# A nanobody against a phage DNA packaging protein

The target is a phage DNA packaging protein from Eubacteriales, possibly a single domain of it.

Target sequence: MAEISAELINSAKGWLRIGSRDEEIRQVVEACLMDLLIGGVVKVDPEDPLIQQALKLYLKSQFGYDSNAETFGQAYEHLKAALALCGDYNRR

Starting nanobody: QVQLVESGGGLVQAGGSLRLSCAASESLSSINAIGWFRQAPGPEREFVATIITTTGRTYYRNSVKGRFTISRDNAKNTVYLQMNNMKPEDTAVYYCAAYYLVSGGTYSLIEYWGQGTQVTVSS

This is the structural model for those sequences.
């Protein structure tokens, strides 16, 4: 079973502007990767800007008390659907 | 590698309940996620629900949210889909899939599928 890289976890902490809760962040990042991959985004490069945008939206929808959480979740779903239809992201 | 066996399908009246089982041939802790998909007569399989087997985190298709519950029993290496308040639109062959995360600079999946179980909801 592959591990989520420390580099990606640290990027996620930066995006959320929090310096702790590493295990909680790891679990949410894993969930996002699985959702993207199962949803047809068949290779997920953590250095790809659109993949990073999807991760940011997902994380913001899941973390903190934020009145915009539903909006972030909807934006994530829209971006995921677009990526799953794009040849650069749906080919192995 | 992993073998998945679905069971529990059948005929149910609208408004009724049914529980599907997906028995895995190996420990759930060695699998990253197990999901349920369904295929009605017609085109493609559609997502129903997923559980991240390492954490227990769950996800649902919007049209089943609140009616269906995915859960696991690690001791039995089995994932369940409890389907309540069933509707004719839930009629489909239900498949479970096991997913393994692979990393080599990018993230990808290896996936395995069961053979499916028929669920029919009559009015």
């Amino acid at each position: 079973m592959a591990e989520i890289s420390a580099e990606l976890i640290n990027s996620a902490k930066g995006w959320l502007r929090i310096g702790s809760r590493d295990e909680e962040i790891r679990q949410v990042v894993e969930a996002c990767l699985m959702d993207l991959l199962i949803g047809g985004v068949v290779k997920v490069d953590p250095e790809d800007p659109l993949i990073q945008q999807a991760l940011k939206l997902y994380l913001k929808s899941q973390f903190g008390y934020d009145s915009n959480a539903e909006t972030f979740g909807q934006a994530y779903e829209h971006l995921k659907a677009a990526l799953a239809l794009c040849g650069d992201y749906n080919r192995r | 590698q992993v073998q998945l066996v679905e069971s529990g399908g059948g005929l149910v009246q609208a408004g009724g309940s049914l529980r599907l089982s997906c028995a895995a041939s190996e420990s759930l802790s060695s699998i990253n996620a197990i999901g349920w998909f369904r295929q009605a007569p017609g085109p493609e399989r559609e997502f129903v629900a997923t559980i991240i087997t390492t954490t227990g985190r769950t996800y649902y298709r919007n049209s089943v949210k609140g009616r269906f519950t995915i859960s696991r029993d690690n001791a039995k290496n089995t994932v369940y889909l409890q389907m309540n308040n069933m509707k004719p639109e839930d009629t489909a062959v239900y498949y479970c899939a096991a997913y393994y995360l692979v990393s080599g600079g990018t993230y990808s999946l290896i996936e395995y599928w069961g053979q499916g179980t028929q669920v029919t909801v009559s009015s």

Both chains are numbered sequentially, without an antibody numbering scheme. All structures and binding effects here are computed rather than measured, and may be mistaken.

The starting nanobody lies along the target helix running through Gln27 and Ile38. Binder Asn32 (CDR1), Ile52 (CDR2), Leu101 and Leu109 (CDR3) surround target Met34. Binder Asn32 and Thr54 hydrogen-bond to target Glu30, while CDR3 reaches the target's N-terminus and the loop around Val44. Each mutant is compared with the parent, the best design up to that point.

1. R57T replaces a CDR2 arginine hydrogen-bonded to target Gln62, and T106I a CDR3 threonine resting on target Asp45. The pair is predicted to strengthen binding, and this mutant becomes the parent. Thr57 only grazes target Ala31 and Tyr58, but Ile106 spreads over target Lys43, Val44 and Asp45. Binder Tyr59 gains contact with target Asp35 and a hydrogen bond to the Ala31 backbone. Either broader loop coverage or resettling of CDR2 could account for the gain.

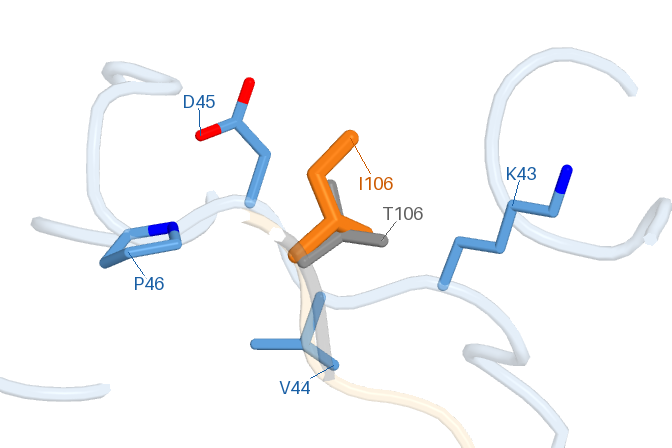
T106I beside target Lys43, Val44, Asp45 and Pro46, with the old side chain gray, the new one orange and the target's residues blue. Each close-up shows one of several predicted models, with close polar atoms joined by dashes; the description keeps to bonds found in a majority of the models.

2. T50D alters a CDR2 residue at the fringe of target Ile38, and L101Y enlarges a CDR3 leucine lying against target Ala2 and Met34. The mutant is far inferior by the score, with no reliable pose. A carboxylate may be costly beside a hydrophobic surface, or the tyrosine ring may crowd the helix.

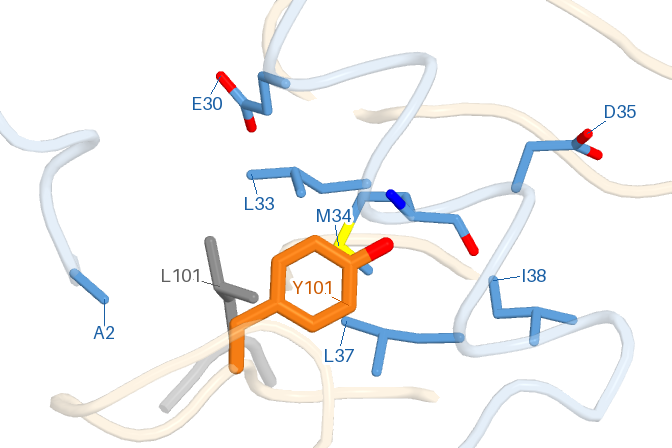
L101Y overlaid on the parent's pose, near target Ala2, Leu33, Met34 and Leu37.

3. S103N and L109P both fall in CDR3, where Ser103 brushes target Ala2 and Glu3, and Leu109 covers target Met34, Leu37 and Ile38. Together they are predicted to weaken binding greatly, and the complex cannot be modelled with confidence. Proline is the likelier cause, since it shortens the hydrophobic reach and constrains the loop's backbone.

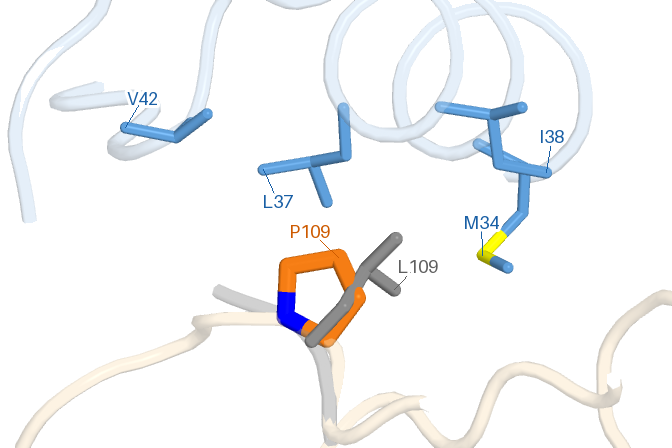
L109P overlaid on the parent's pose, with target Met34, Leu37, Ile38 and Val42.

4. I52S and L109T put small hydroxyl side chains in place of two aliphatic ones, in CDR2 and CDR3, that both touch target Met34. Predicted binding diminishes sharply, and no dependable pose emerges. Stripping nonpolar cover from two sides of the methionine is a plausible explanation.

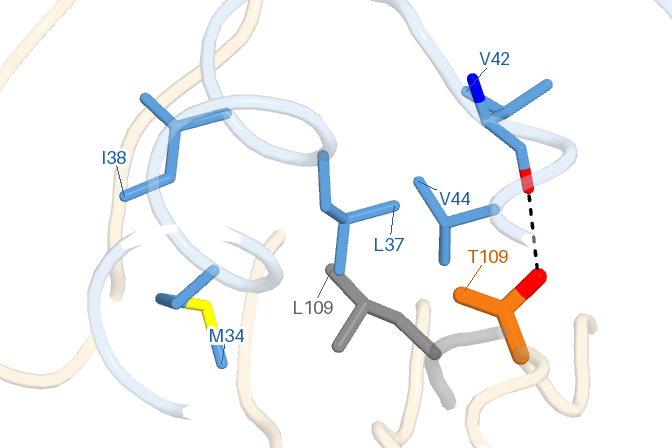
L109T near target Met34, Leu37 and Ile38.

5. I31L changes a CDR1 residue that skims target Met1, and Y107V removes a CDR3 ring set among target Leu8, Leu33 and Pro46. That tyrosine also hydrogen-bonds to the backbone of target Ser5 and pairs its main chain with target Val44. By the score the mutant is much inferior, and its placement is uncertain. Valine can neither span the same space nor offer a hydroxyl, which probably matters more than the peripheral swap.

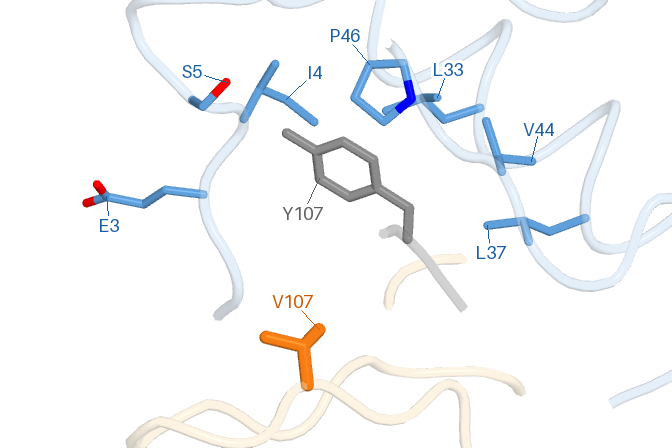
Y107V overlaid on the parent's pose, among target Ile4, Ser5, Leu33, Val44 and Pro46.

6. I52Y introduces a ring where isoleucine meets target Met34, and I106K a charge where isoleucine lies along target Lys43 to Asp45. A large weakening of binding is predicted, without a credible pose. Tyr52 may be too bulky, and Lys106 may be repelled by target Lys43 despite the nearby aspartate.

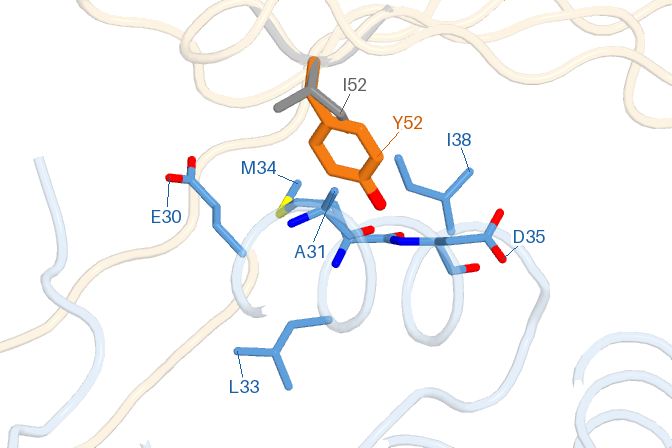
I52Y overlaid on the parent's pose, near target Glu30, Ala31, Met34 and Asp35.

7. T57I changes a threonine in light contact with target Ala31 and Tyr58, while L101I reshapes the leucine on target Ala2 and Met34. This mutant is inferior by the score. Ile57 only brushes Ala31, Ile101 trades Ala2 for Leu33, and binder Tyr59 loses its bond to the Ala31 backbone. Branching closer to the main chain may fit less well at 101, though the effect of Ile57 cannot be separated.

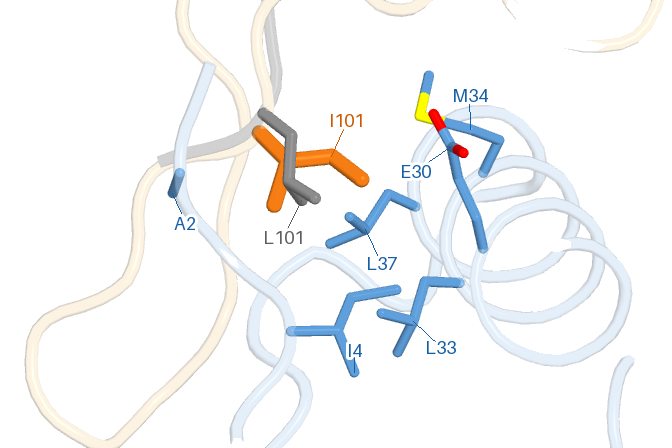
L101I with target Ala2, Leu33 and Met34.

8. T54A removes a CDR2 threonine that touches target Met1 and bonds to target Glu30. With it come Y99M, in CDR3 against target Ile38, and I106T, which restores the original residue beside target Lys43 to Asp45. Predicted binding is essentially unchanged, and the parent stays. Ala54 now meets Gln27, Met99 keeps Ile38, and Thr106 gives up Lys43. Binder Tyr59 and Tyr107 lose hydrogen bonds to the target backbone, while binder Phe47 gains target Ile38. Gains and losses may cancel, but none of the three replaced side chains appears indispensable.

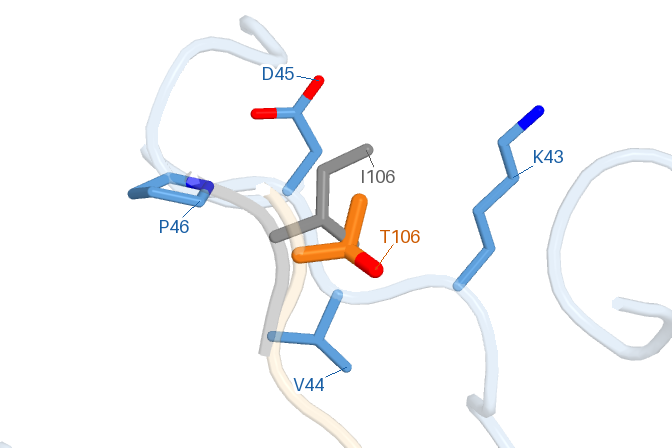
I106T alongside target Lys43, Val44, Asp45 and Pro46.

9. S30V alters a CDR1 serine at the edge of target Met1, and I52N puts an amide in place of the isoleucine on target Met34. The mutations are predicted to diminish binding severely, leaving the pose unresolved. Along with serine and tyrosine, asparagine suggests that position 52 prefers a medium-sized aliphatic group, although each came with another mutation.

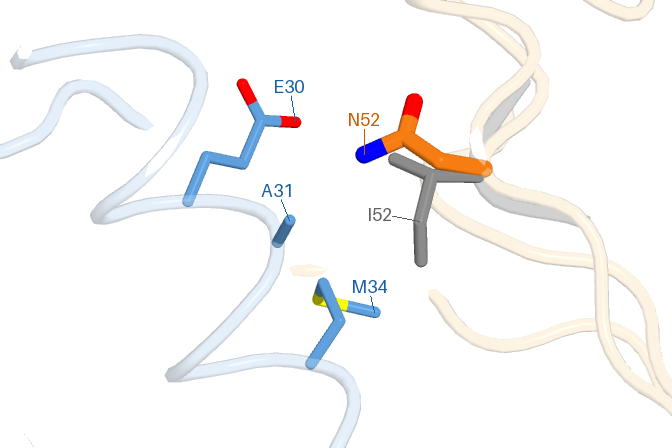
I52N overlaid on the parent's pose, beside target Glu30, Ala31 and Met34.

10. Y59H shortens a CDR2 tyrosine that lies on target Asp35 and hydrogen-bonds to target Tyr58 and the Ala31 backbone. L101T shrinks the leucine on target Ala2 and Met34. The result is far inferior by the score, and no trustworthy complex is obtained. Histidine may fall short of the tyrosine's partners, while threonine offers Met34 less nonpolar surface.

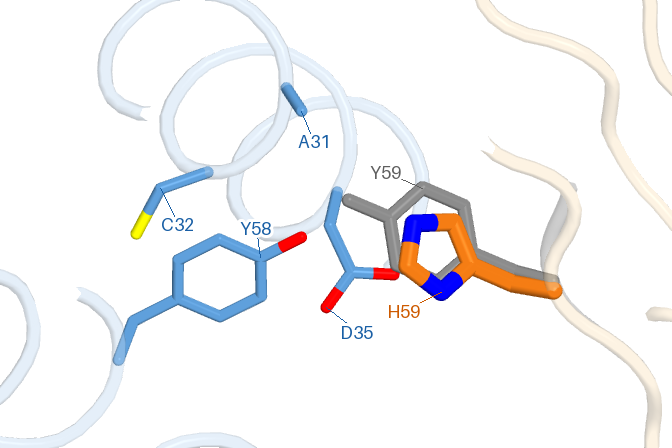
Y59H overlaid on the parent's pose, near target Ala31, Asp35 and Tyr58.

11. T50V removes a hydroxyl at the margin of target Ile38, and L109F puts a ring in place of the leucine on target Met34, Leu37 and Ile38. Binding is predicted to weaken substantially. Val50 remains marginal, whereas Phe109 keeps only Leu37 and reaches target Arg92. Hydrogen bonds from binder Thr54 to Glu30, Tyr59 to Ala31 and Tyr107 to Ser5 disappear, though Thr54 finds the Gln27 backbone. The rigid ring seems to fit the helix poorly, so hydrophobicity alone is probably insufficient here.

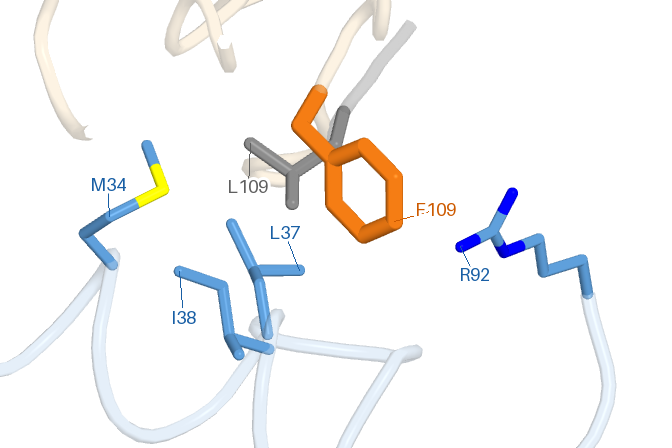
L109F with target Met34, Leu37, Ile38 and Arg92.

12. T50W and G105Y add aromatic bulk at two lightly engaged positions, next to target Ile38 and Pro46 respectively. The score rates this mutant inferior. Trp50 does settle against Ile38, but Tyr105 merely skims Asp45 and Pro46. Binder Ile106 loses target Lys43, and binder Tyr59 its bond to Ala31. Replacing glycine may strain CDR3, although the contacts do not establish a cause.

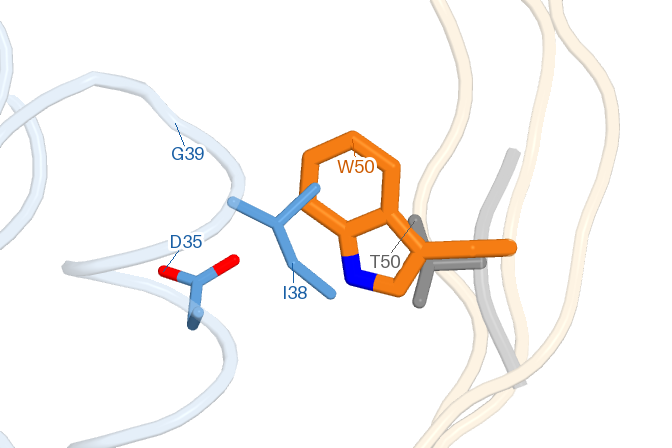
T50W near target Asp35, Ile38 and Gly39.

13. L101M lengthens the side chain on target Ala2 and Met34, and E111I replaces a CDR3 glutamate with no persistent target contact. A steep drop in binding is predicted, with no convincing pose. The parent's contacts do little to explain so large an effect. Leucine's shape may matter at 101, or Glu111 may support the loop's conformation.

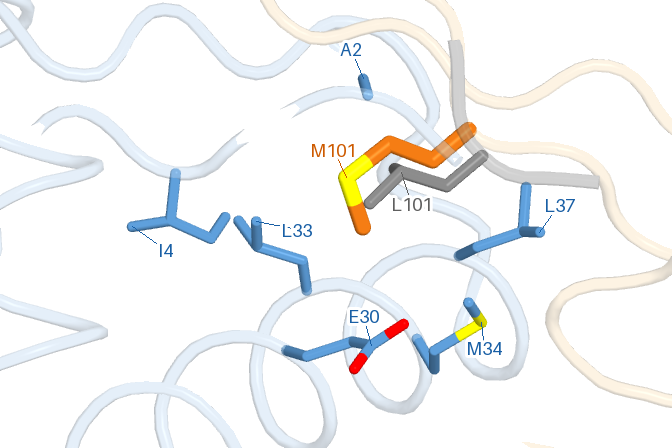
L101M among target Ala2, Ile4, Leu33, Met34 and Leu37.

14. G105S adds a side chain near target Pro46, and Y107N replaces the ring among target Leu8, Leu33 and Pro46 with a short amide. The mutant proves greatly inferior by the score and has no well-defined pose. Asparagine can form hydrogen bonds, but probably cannot fill this nonpolar recess or reach the backbone of target Ser5.

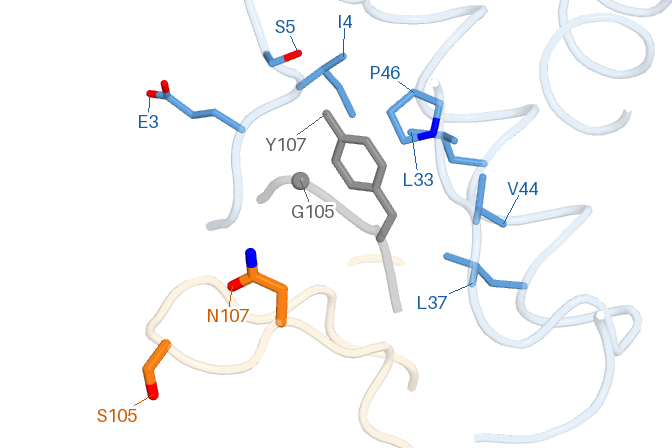
Y107N and G105S overlaid on the parent's pose, near target Ser5, Leu33, Val44 and Pro46.

15. I106V trims the residue along target Lys43 to Asp45, and Y107A removes the neighbouring ring from target Leu8, Leu33 and Pro46. These mutations are predicted to diminish binding markedly, and the nanobody cannot be placed reliably. Since the valine-sized threonine is tolerated at 106, the missing ring is the more probable cause.

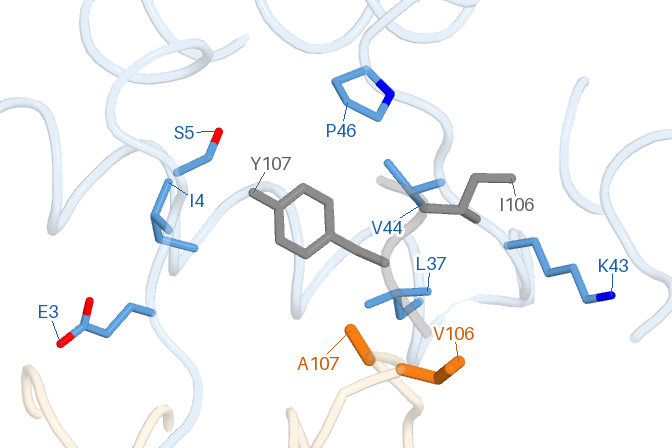
Y107A and I106V overlaid on the parent's pose, with target Ile4, Ser5, Lys43, Val44 and Pro46.

16. T54A and T55I replace CDR2 threonines, the first touching target Met1 and bonded to Glu30, the second resting on target Gln27. L109M changes the leucine on target Met34, Leu37 and Ile38. The combination is predicted to boost binding and becomes the parent. Ala54 meets Gln27, Ile55 covers Gln27, Val28 and Ala31, and Met109 retains Leu37 and Ile38. Binder Ile52 adds target Ala31 and Asp35, and binder Tyr99 adds Met34. Wider nonpolar contact along the helix may outweigh the lost bonds from binder Tyr59 to Ala31 and Tyr107 to Ser5. Flexible methionine presumably adapts where phenylalanine does not, but no single mutation can be credited.

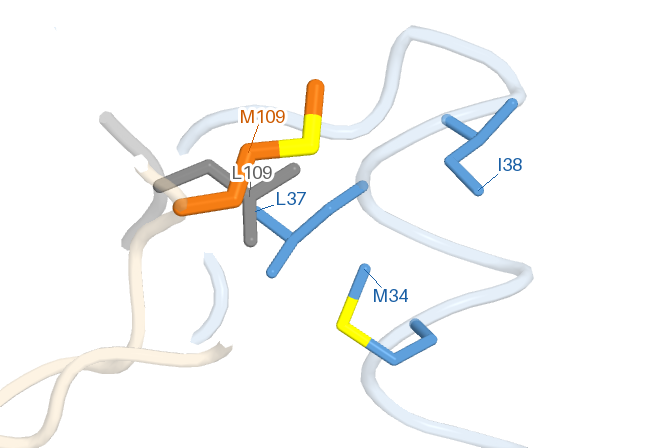
L109M beside target Met34, Leu37 and Ile38.

17. T53R changes a CDR2 threonine with no lasting target contact, and S108T adds a methyl to a CDR3 serine that grazes target Leu37. The mutant is superior by the score and is carried forward as the parent. Arg53 lies against target Met1 and forms a salt bridge with Glu30, while Thr108 lightly touches Leu37, Val42 and Lys43. Binder Tyr107 regains its bond to the Ser5 backbone. The salt bridge is a plausible source of the gain, giving Glu30 a partner in place of the lost Thr54 hydroxyl, though the two mutations are not tested apart.

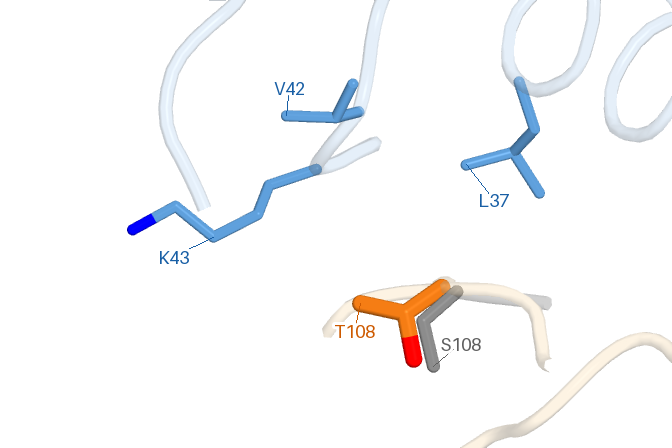
S108T near target Leu37, Val42 and Lys43.

18. Y107H replaces the ring now surrounded by target Ile4, Leu8, Leu33 and Pro46, and T108D places a charge at the edge of target Leu37, Val42 and Lys43. Binding is predicted to weaken drastically, and no secure pose is found. Histidine, though aromatic, is probably too short and polar for the recess, and aspartate may be unwelcome beside Leu37 and Val42.

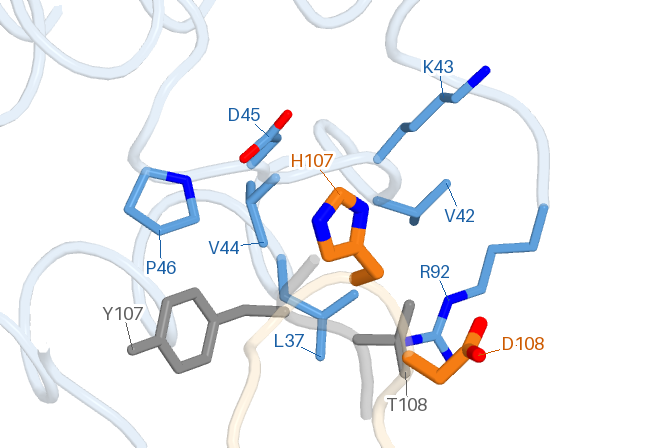
Y107H and T108D with target Leu37, Val42, Lys43, Val44 and Pro46.

The best design overall is mutant 17, which carries T53R, T54A, T55I, R57T, T106I, S108T and L109M. It is far superior to the start by the score, and its interface is predicted with confidence.

Final nanobody: QVQLVESGGGLVQAGGSLRLSCAASESLSSINAIGWFRQAPGPEREFVATIIRAIGTTYYRNSVKGRFTISRDNAKNTVYLQMNNMKPEDTAVYYCAAYYLVSGGIYTMIEYWGQGTQVTVSS

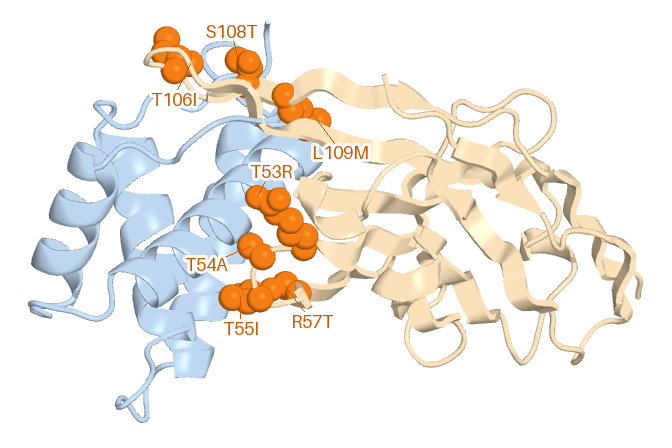
The whole final complex, with the target pale blue, the binder pale orange and the side chains that differ from the start as orange spheres.

The predictions favor a binder that covers the target helix from Gln27 to Ile38 with well-fitted nonpolar side chains: isoleucine at 52 and leucine at 101 around target Met34, and leucine or methionine at 109 on target Leu37 and Ile38. They also favor tyrosine at 107, filling the recess among target Ile4, Leu8, Leu33 and Pro46, with hydrogen bonds to the Ser5 and Val44 backbone. Around this core, the preferred design has Ala54 and Ile55 against the helix, Arg53 paired with target Glu30, and Tyr59 bonded to target Tyr58. Positions 54, 99 and 106 allow some variation.

The predictions disfavor smaller side chains at 107, short polar residues or rings at 52, 101 and 109, and proline at 109. Even close substitutes for Leu101 and added bulk at 50 and 105 appear in poorer mutants. Because the mutations always come in groups, each of these preferences remains an inference.